# Editing a nanobody against a bacterial DUF6036 protein

Our target is a bacterial protein containing a DUF6036 domain, and our binder is a nanobody, a single antibody domain.

The target's sequence: MDRSEMIQYLTALSEILAARGIKGELYLVGGAAMALAYDARRSTRDIDAVFAPKDEVYRAAREVAAQFDLPDAWLNDAVKGFLAGPDPEATSVLDLAGLRVLAASPRYMLAMKLLAARREDEADIRFLLRHLQIRDVDEALQAVLDVYPEAQILPRTRYIVEEILLAPGGTG

The starting nanobody: QVQLQESGGGLVQAGGSLRLSCAASGSSISDAIAGWYRQAPGKQREFVAISFDGGAVYAGSVKGRFTISRDNAKNTVYLQMNSLEPEDTAVYYCNVVQGFDSYWGQGTQVTVSA

Modelled complex:
């Protein structure tokens, strides 16, 4: 699904919640956050989020899945175990009648992606480092520790940051 | 950085029409999520309409009466408000979300008299 489809499904979710007198809140991470915030052409398979009230949002999400013939997990909270704490710089992306949608801040997303250290995230990591104007390897690694103070920085994480920032193409 | 300036507010009789404009400067908003919110005295700011790539979404209370549109050449978002009711009286705010940033205008007053 792309940004336009995500907004369509989130709008349907909002209408169901509003009809029930509920204002839900979604905190988006991963590809969905990237697509909603600044990469409208990005395609993602599902929406990874933390949301409240959890049971009401899940019930409404199943109705949206039936309405649009979506997988049951089109909206899921599997990421909640990976989140370390509050994100006071989260961006309010949509504030619909029944649903407020926040995207993880670029600093928080950078920390999550660096901790995961996945190859498919290198383009996102490059974009986030540029957006945050982080040009120093130790500063990038400190962003991880600011969000995950108990994390051990794996060699793979350092190698990814070094490749992006210290290689000739990574400075430009 | 995006700066937003709303215009087109004013006093109008019930049943009348107004067109609000939100002119953006500093950066193109063609890829942004743009919208209108309103705040009546003593109430919370509420959603009116959003425009995005591939469509628009409206609050139930304005659906069928209000239309959001864009002119990307002028870097401007519009709200056409028809069949205005006294309950539409509020300060109307433009909002643009772009690049992890959320920008707001200063608001324009709309007053609908009976």

The site on the target combines an N-terminal helix bearing Arg3, Ser4, Ile7 and Thr11, a strand from Thr91 to Leu96, and helical surfaces around Ala37, Tyr38, Pro106 and His131. Numbering runs sequentially along each chain, without an antibody scheme.

All the structures and binding effects we will see come from computer modelling rather than experiment. Each design edits the best nanobody so far, which we call the reference, and is compared with it.

## 1. Position 52

We begin with Phe52 to Met, in the binder's CDR2, where the ring rests against the target's Ser4 and Ile7. This edit is predicted to diminish binding, and the model cannot place the nanobody reliably. Methionine is hydrophobic too, but a flexible chain may cover this helix less well than a flat ring. We keep the starting reference.

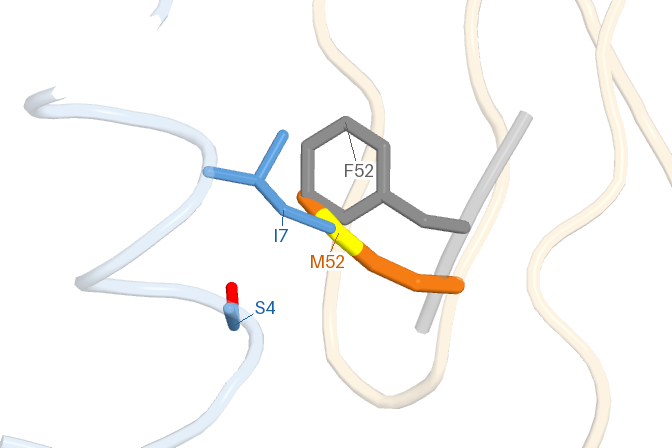
Phe52 to Met beside the target's Ser4 and Ile7, with the old side chain gray, the new one orange and target residues blue, as in all the close-ups. In every panel, a dashed line is a polar contact in that particular model; a bond that most other predictions lack is treated as absent in the text.

## 2. Positions 57 and 100

Next come Val57 to Ile and Phe100 to Ser. The valine contacts the target's Thr11, while Phe100, in CDR3, nestles among the target's Ala37, Tyr38, Pro106, Met109, Leu128 and His131. The result is a far poorer predicted binder with no dependable placement, so we drop it. Serine would leave that largely hydrophobic pocket empty, a plausible cause, though Ile57 may contribute.

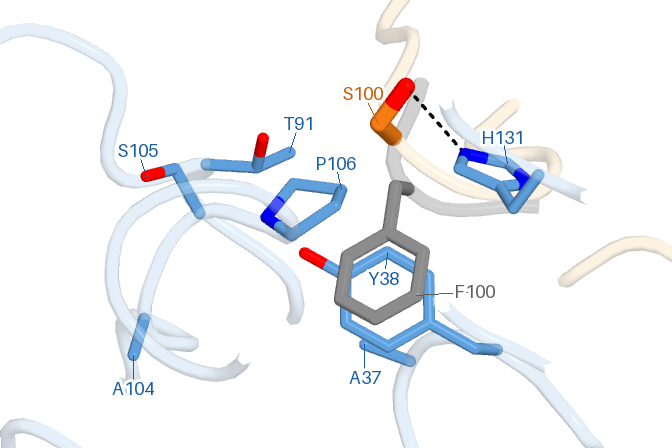
Phe100 to Ser, with target residues including Ala37, Tyr38, Pro106 and His131.

## 3. Positions 52 and 53

Here we have Phe52 to Pro and Asp53 to Tyr. The ring meets the target's Ser4 and Ile7, and the aspartate only grazes its Arg3 and Ser4. Predicted binding falls sharply, and the reference stays. The binding geometry is uncertain, but proline could distort CDR2 as well as removing the ring, and tyrosine gives up a negative charge near an arginine.

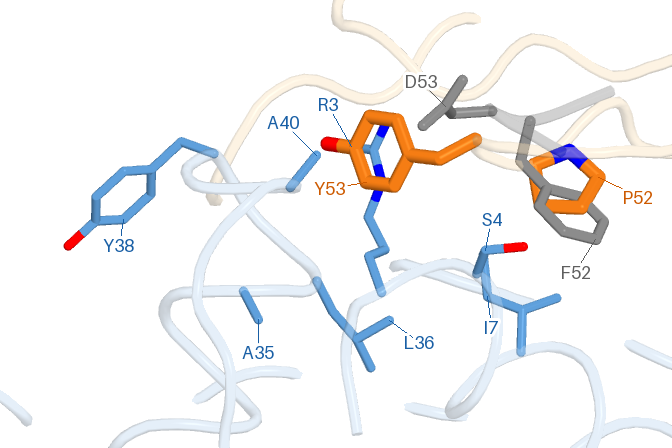
Phe52 to Pro and Asp53 to Tyr, overlaid on the reference pose near the target's Arg3, Ser4 and Ile7.

## 4. Positions 33 and 97

Now take Ile33 to Phe with Val97 to Thr. The isoleucine, in CDR1, lies against the target's Arg3, Ile7 and Leu94, and the valine against its Val93. Together they are predicted to be strongly deleterious, and neither is kept. With no trustworthy complex, we can only suggest that the ring crowds a snug space, or that threonine's hydroxyl suits a hydrophobic contact poorly.

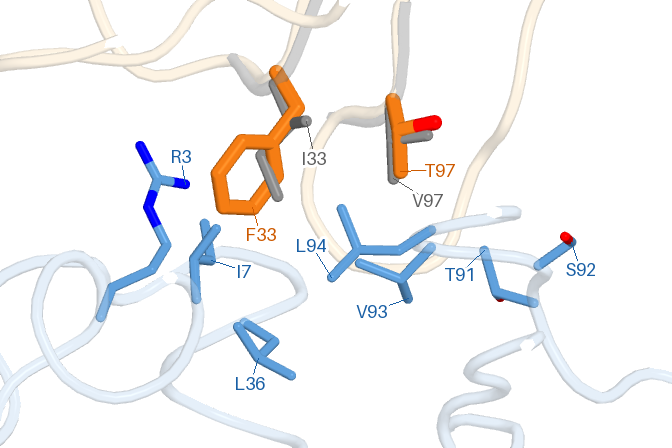
Ile33 to Phe and Val97 to Thr, overlaid on the reference pose near the target's Arg3, Ile7, Val93 and Leu94.

## 5. Positions 52 and 102

This design pairs Phe52 to His, at the contact with the target's Ser4 and Ile7, with Ser102 to Lys, at the fringe of its Thr91 and Ser92. It is a much poorer predicted binder, and we set it aside. The model finds no convincing arrangement. Histidine's smaller, more polar ring may match Ile7 badly, although the lysine could also be responsible.

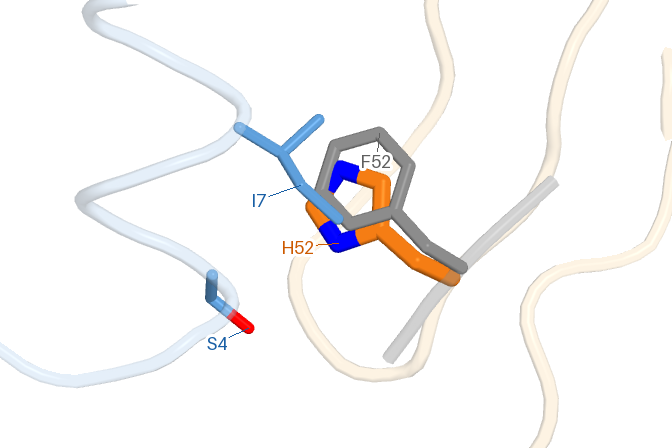
Phe52 to His beside the target's Ser4 and Ile7.

## 6. Positions 99 and 100

Consider Gly99 to Glu and Phe100 to Arg. The glycine forms a backbone hydrogen bond with the target's Ala37, and the phenylalanine fills the adjacent pocket. The pair is predicted to diminish binding greatly, so the reference stands. No reliable complex emerges, perhaps because burying charge among hydrophobic side chains means shedding water with little in return.

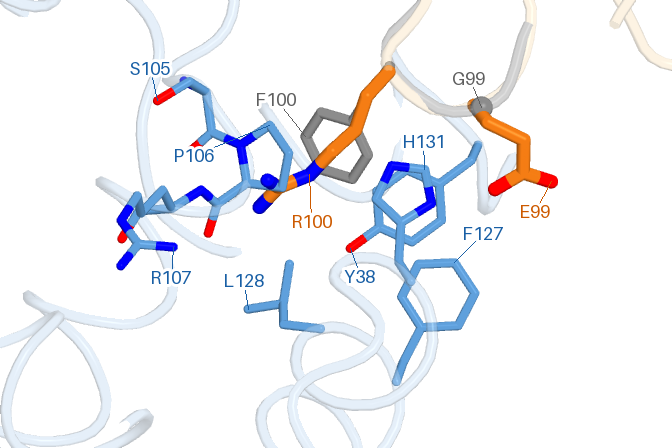
Gly99 to Glu and Phe100 to Arg, overlaid on the reference pose near the target's Tyr38, Pro106, Phe127 and His131.

## 7. Positions 99 and 101

We turn to Gly99 to Tyr and Asp101 to Gly. Gly99 holds the target's Ala37 through its backbone, while Asp101 only brushes the target's Thr91 and His131. This combination is predicted to boost binding and becomes the reference.

Tyr99 keeps the backbone bond and adds contact with the target's Tyr38. Gly101 stays peripheral, and the binder's Ser102 gains a hydrogen bond to the backbone of the target's Ser92. The added aromatic surface may help, as may a more flexible loop, but we cannot separate the two.

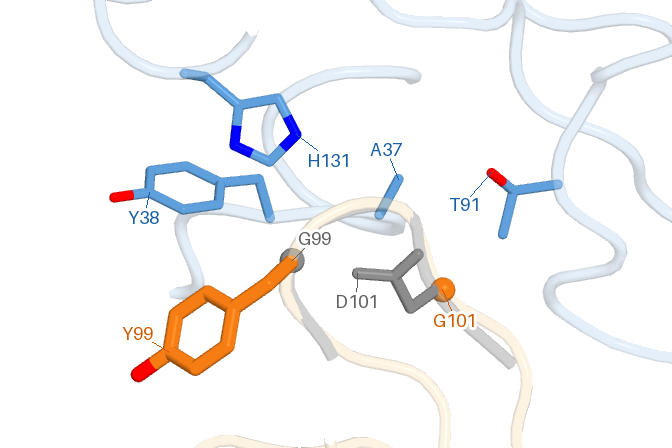
Gly99 to Tyr and Asp101 to Gly, with the target's Ala37, Tyr38, Thr91 and His131.

## 8. Position 100

The edit here is Phe100 to Ile. In the new reference, the ring's pocket also includes the target's Met34 and Phe127, and its backbone bonds to the target's Ala37 and Thr91. Isoleucine is predicted to be highly deleterious, and we keep phenylalanine.

Ile100 reaches only the target's Tyr38, Pro106 and His131, and the backbone bonds disappear. The binder's Ile50 also loses contact with the target's Leu94, and its Tyr99 no longer rests on Tyr38. A short, branched side chain apparently cannot fill the pocket, and the wider interface loosens.

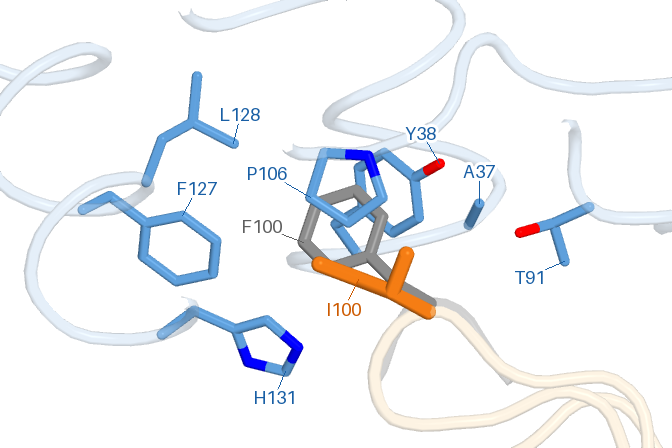
Phe100 to Ile, with target residues including Tyr38, Pro106, Phe127 and His131.

## 9. Position 100

What about Phe100 to Trp, in that same pocket between the target's Met34, Tyr38, Pro106 and Phe127? The edit is predicted to be neutral, so the reference is unchanged. Tryptophan preserves the contacts, reaches the target's Ser105 and hydrogen-bonds to the backbone of its Ala104. The pocket seems to accept a larger aromatic, though the extra contacts bring no clear predicted gain.

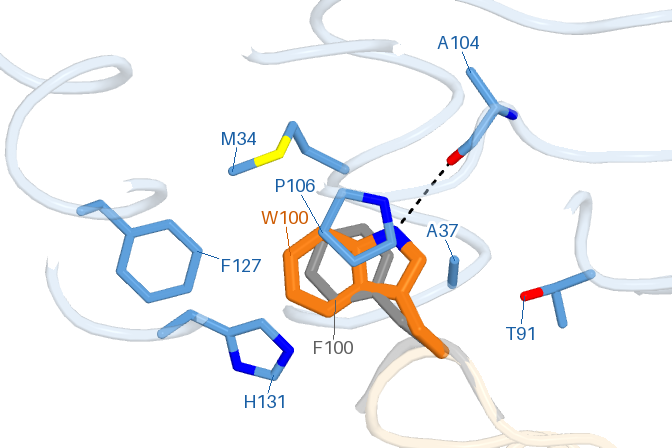
Phe100 to Trp, with target residues including Met34, Ala104, Pro106 and Phe127.

## 10. Position 31

In CDR1 we try Asp31 to Phe, at a residue whose backbone hydrogen-bonds to the target's Arg3. This gives a better predicted binder, which we adopt as the reference. Phe31 keeps that bond and shows no new steady contact, so the contacts do not explain the gain. One possibility is that removing a negative charge near the target's Asp39 helps.

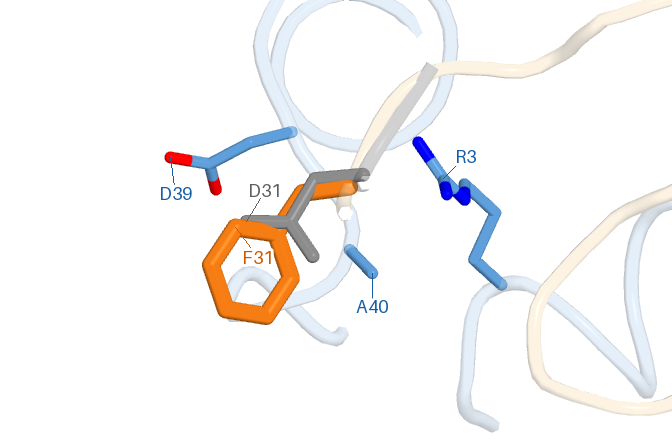
Asp31 to Phe, with the target's Arg3, Asp39 and Ala40.

## 11. Positions 33 and 53

Next are Ile33 to Tyr and Asp53 to Glu. In the current reference, Ile33 sits against the target's Arg3, Ile7 and Leu36, and Asp53 forms a salt bridge with that arginine. Predicted binding drops steeply, and the design is discarded. Its placement is unreliable. Since glutamate preserves the charge, the bulky tyrosine is the likelier cause, echoing design 4.

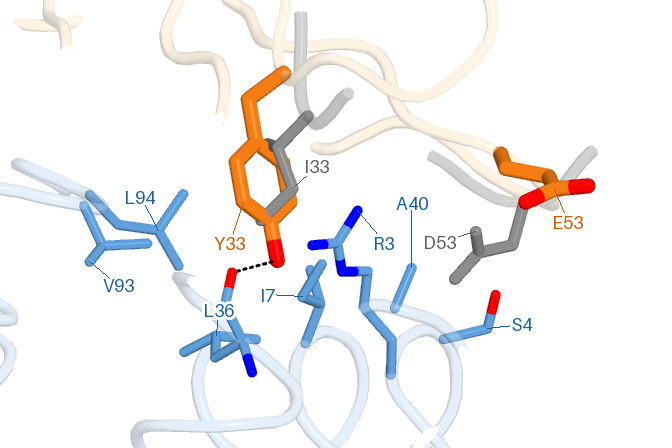
Ile33 to Tyr and Asp53 to Glu, with target residues including Arg3, Ser4, Ile7 and Leu36.

## 12. Positions 98 and 99

Now we combine Gln98 to Phe with Tyr99 to Leu. The glutamine skims the target's Ala37 and Tyr38, whereas the tyrosine bonds to both backbones and leans on Tyr38. These edits are predicted to diminish binding severely and go no further. The model settles on no credible complex. Losing the tyrosine ring may matter, or new bulk at 98 may disturb the loop.

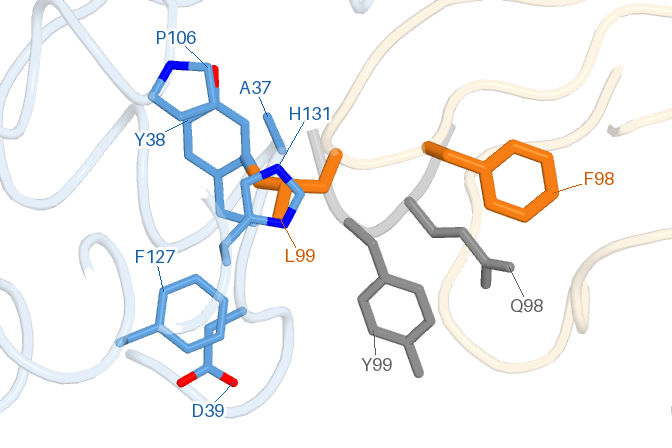
Gln98 to Phe and Tyr99 to Leu, with target residues including Ala37, Tyr38 and Asp39.

## 13. Positions 32 and 56

This design carries Ala32 to Gly and Ala56 to Ser. Ala32 has just a glancing contact with the target's Arg3, and Ala56 has no lasting partner. Predicted binding is essentially unchanged, and we retain the reference. Gly32 remains marginal and Ser56 still makes no steady contact, which probably explains why these small edits are tolerated.

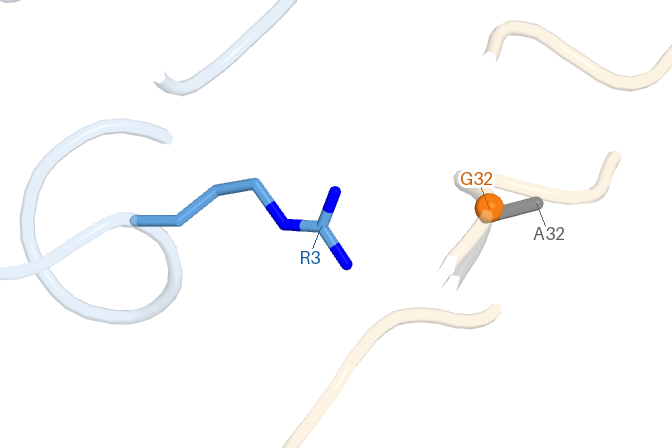
Ala32 to Gly beside the target's Arg3.

## 14. Positions 32 and 100

Here the edits are Ala32 to Leu, at the edge of the target's Arg3, and Phe100 to Tyr, inside the pocket. The pair is predicted to be very deleterious and is not kept. The binding geometry is again uncertain. Since tryptophan fits, size alone is an unlikely problem at 100. Tyrosine's hydroxyl may be buried without a partner, or Leu32 may disrupt CDR1.

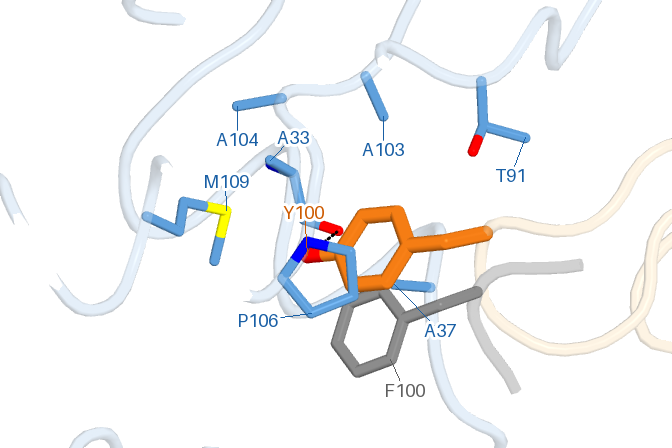
Phe100 to Tyr, with target residues including Ala37, Ala104, Pro106 and Met109.

## 15. Positions 33 and 53

Take Ile33 to Leu with Asp53 to Glu. The isoleucine contacts the target's Arg3, Ile7 and Leu36, and the aspartate pairs with Arg3. This design is predicted to be beneficial and becomes the reference.

Leu33 keeps the same neighbours. Glu53 retains the salt bridge and, perhaps through its longer reach, hydrogen-bonds to the backbone of the target's Ser4. The binder's Phe31 now lies against the target's Asp39, Ala40 and Arg41, with a backbone bond to Ala40. Neither edit can claim the gain alone. However, design 11 differs only at 33, so leucine is strongly favored over tyrosine there.

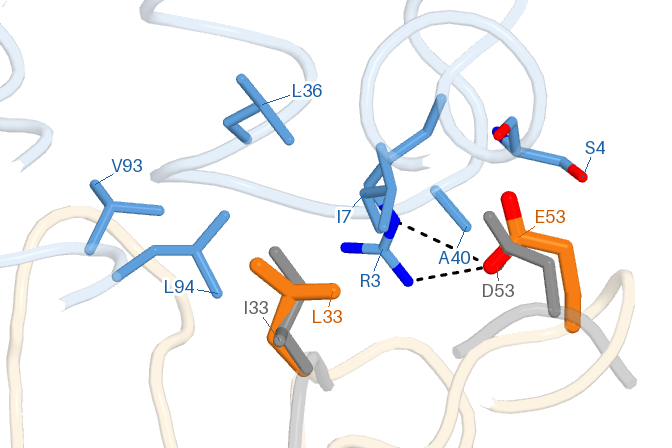
Ile33 to Leu and Asp53 to Glu, with target residues including Arg3, Ser4, Ile7 and Leu36.

## 16. Positions 97 and 100

We now try Val97 to Pro and Phe100 to Leu. The valine touches the target's Ala37 and Val93, and the ring occupies the pocket. We get a far poorer predicted binder, without a reliable placement, and the reference holds. Leucine may underfill the pocket as isoleucine seems to, while proline could bend the base of CDR3.

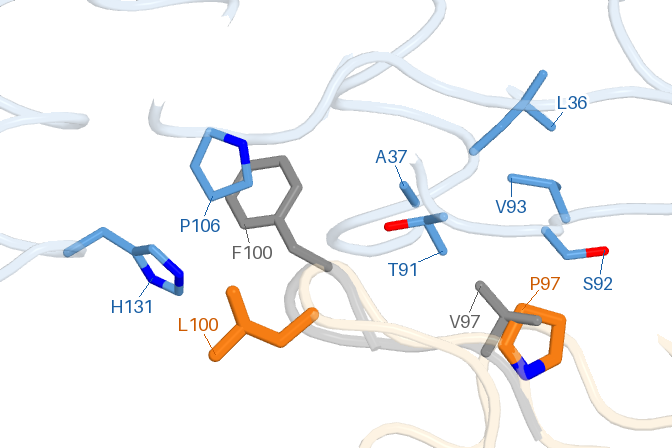
Val97 to Pro and Phe100 to Leu, overlaid on the reference pose near the target's Ala37, Val93, Pro106 and His131.

## What the predictions favor

The best overall is design 15, a far better predicted binder than the start, with a confidently modelled interface. It carries Asp31 to Phe, Ile33 to Leu, Asp53 to Glu, Gly99 to Tyr and Asp101 to Gly.

Its sequence: QVQLQESGGGLVQAGGSLRLSCAASGSSISFALAGWYRQAPGKQREFVAISFEGGAVYAGSVKGRFTISRDNAKNTVYLQMNSLEPEDTAVYYCNVVQYFGSYWGQGTQVTVSA

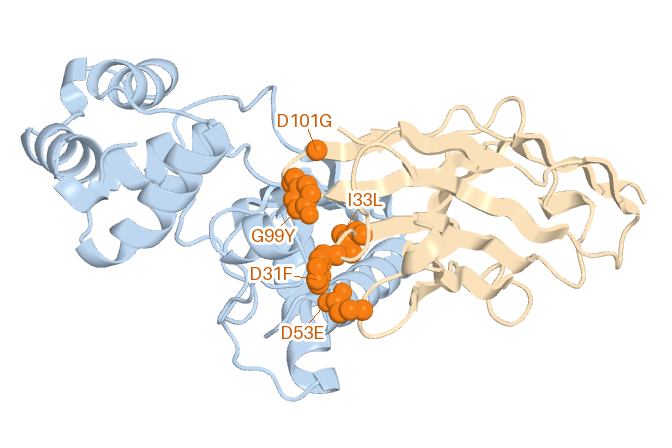
The whole final complex, with the target pale blue, the binder pale orange and side chains that differ from the start as orange spheres.

So what does this target want? Above all, the predictions favor Phe or Trp at binder position 100, filling the pocket around the target's Tyr38, Pro106 and Phe127. Beside it, they favor Tyr99 against the target's Tyr38, together with Gly101 and intact backbone bonds.

At the target's N-terminal helix, they favor Phe52 over Ile7, an aliphatic residue at 33 and an acid at 53 for Arg3, with Leu33 and Glu53 the best pair tried. Phe is preferred to Asp at 31. The binder's Tyr37, Phe47, Ile50, Val97 and Ser102 line the target's strand, and Val57 meets Thr11, though none is tested alone.

The predictions argue against replacing Phe52 or putting an aromatic at 33. At 100, avoid isoleucine and be wary of leucine, serine, arginine and tyrosine, remembering that those appear only alongside other edits.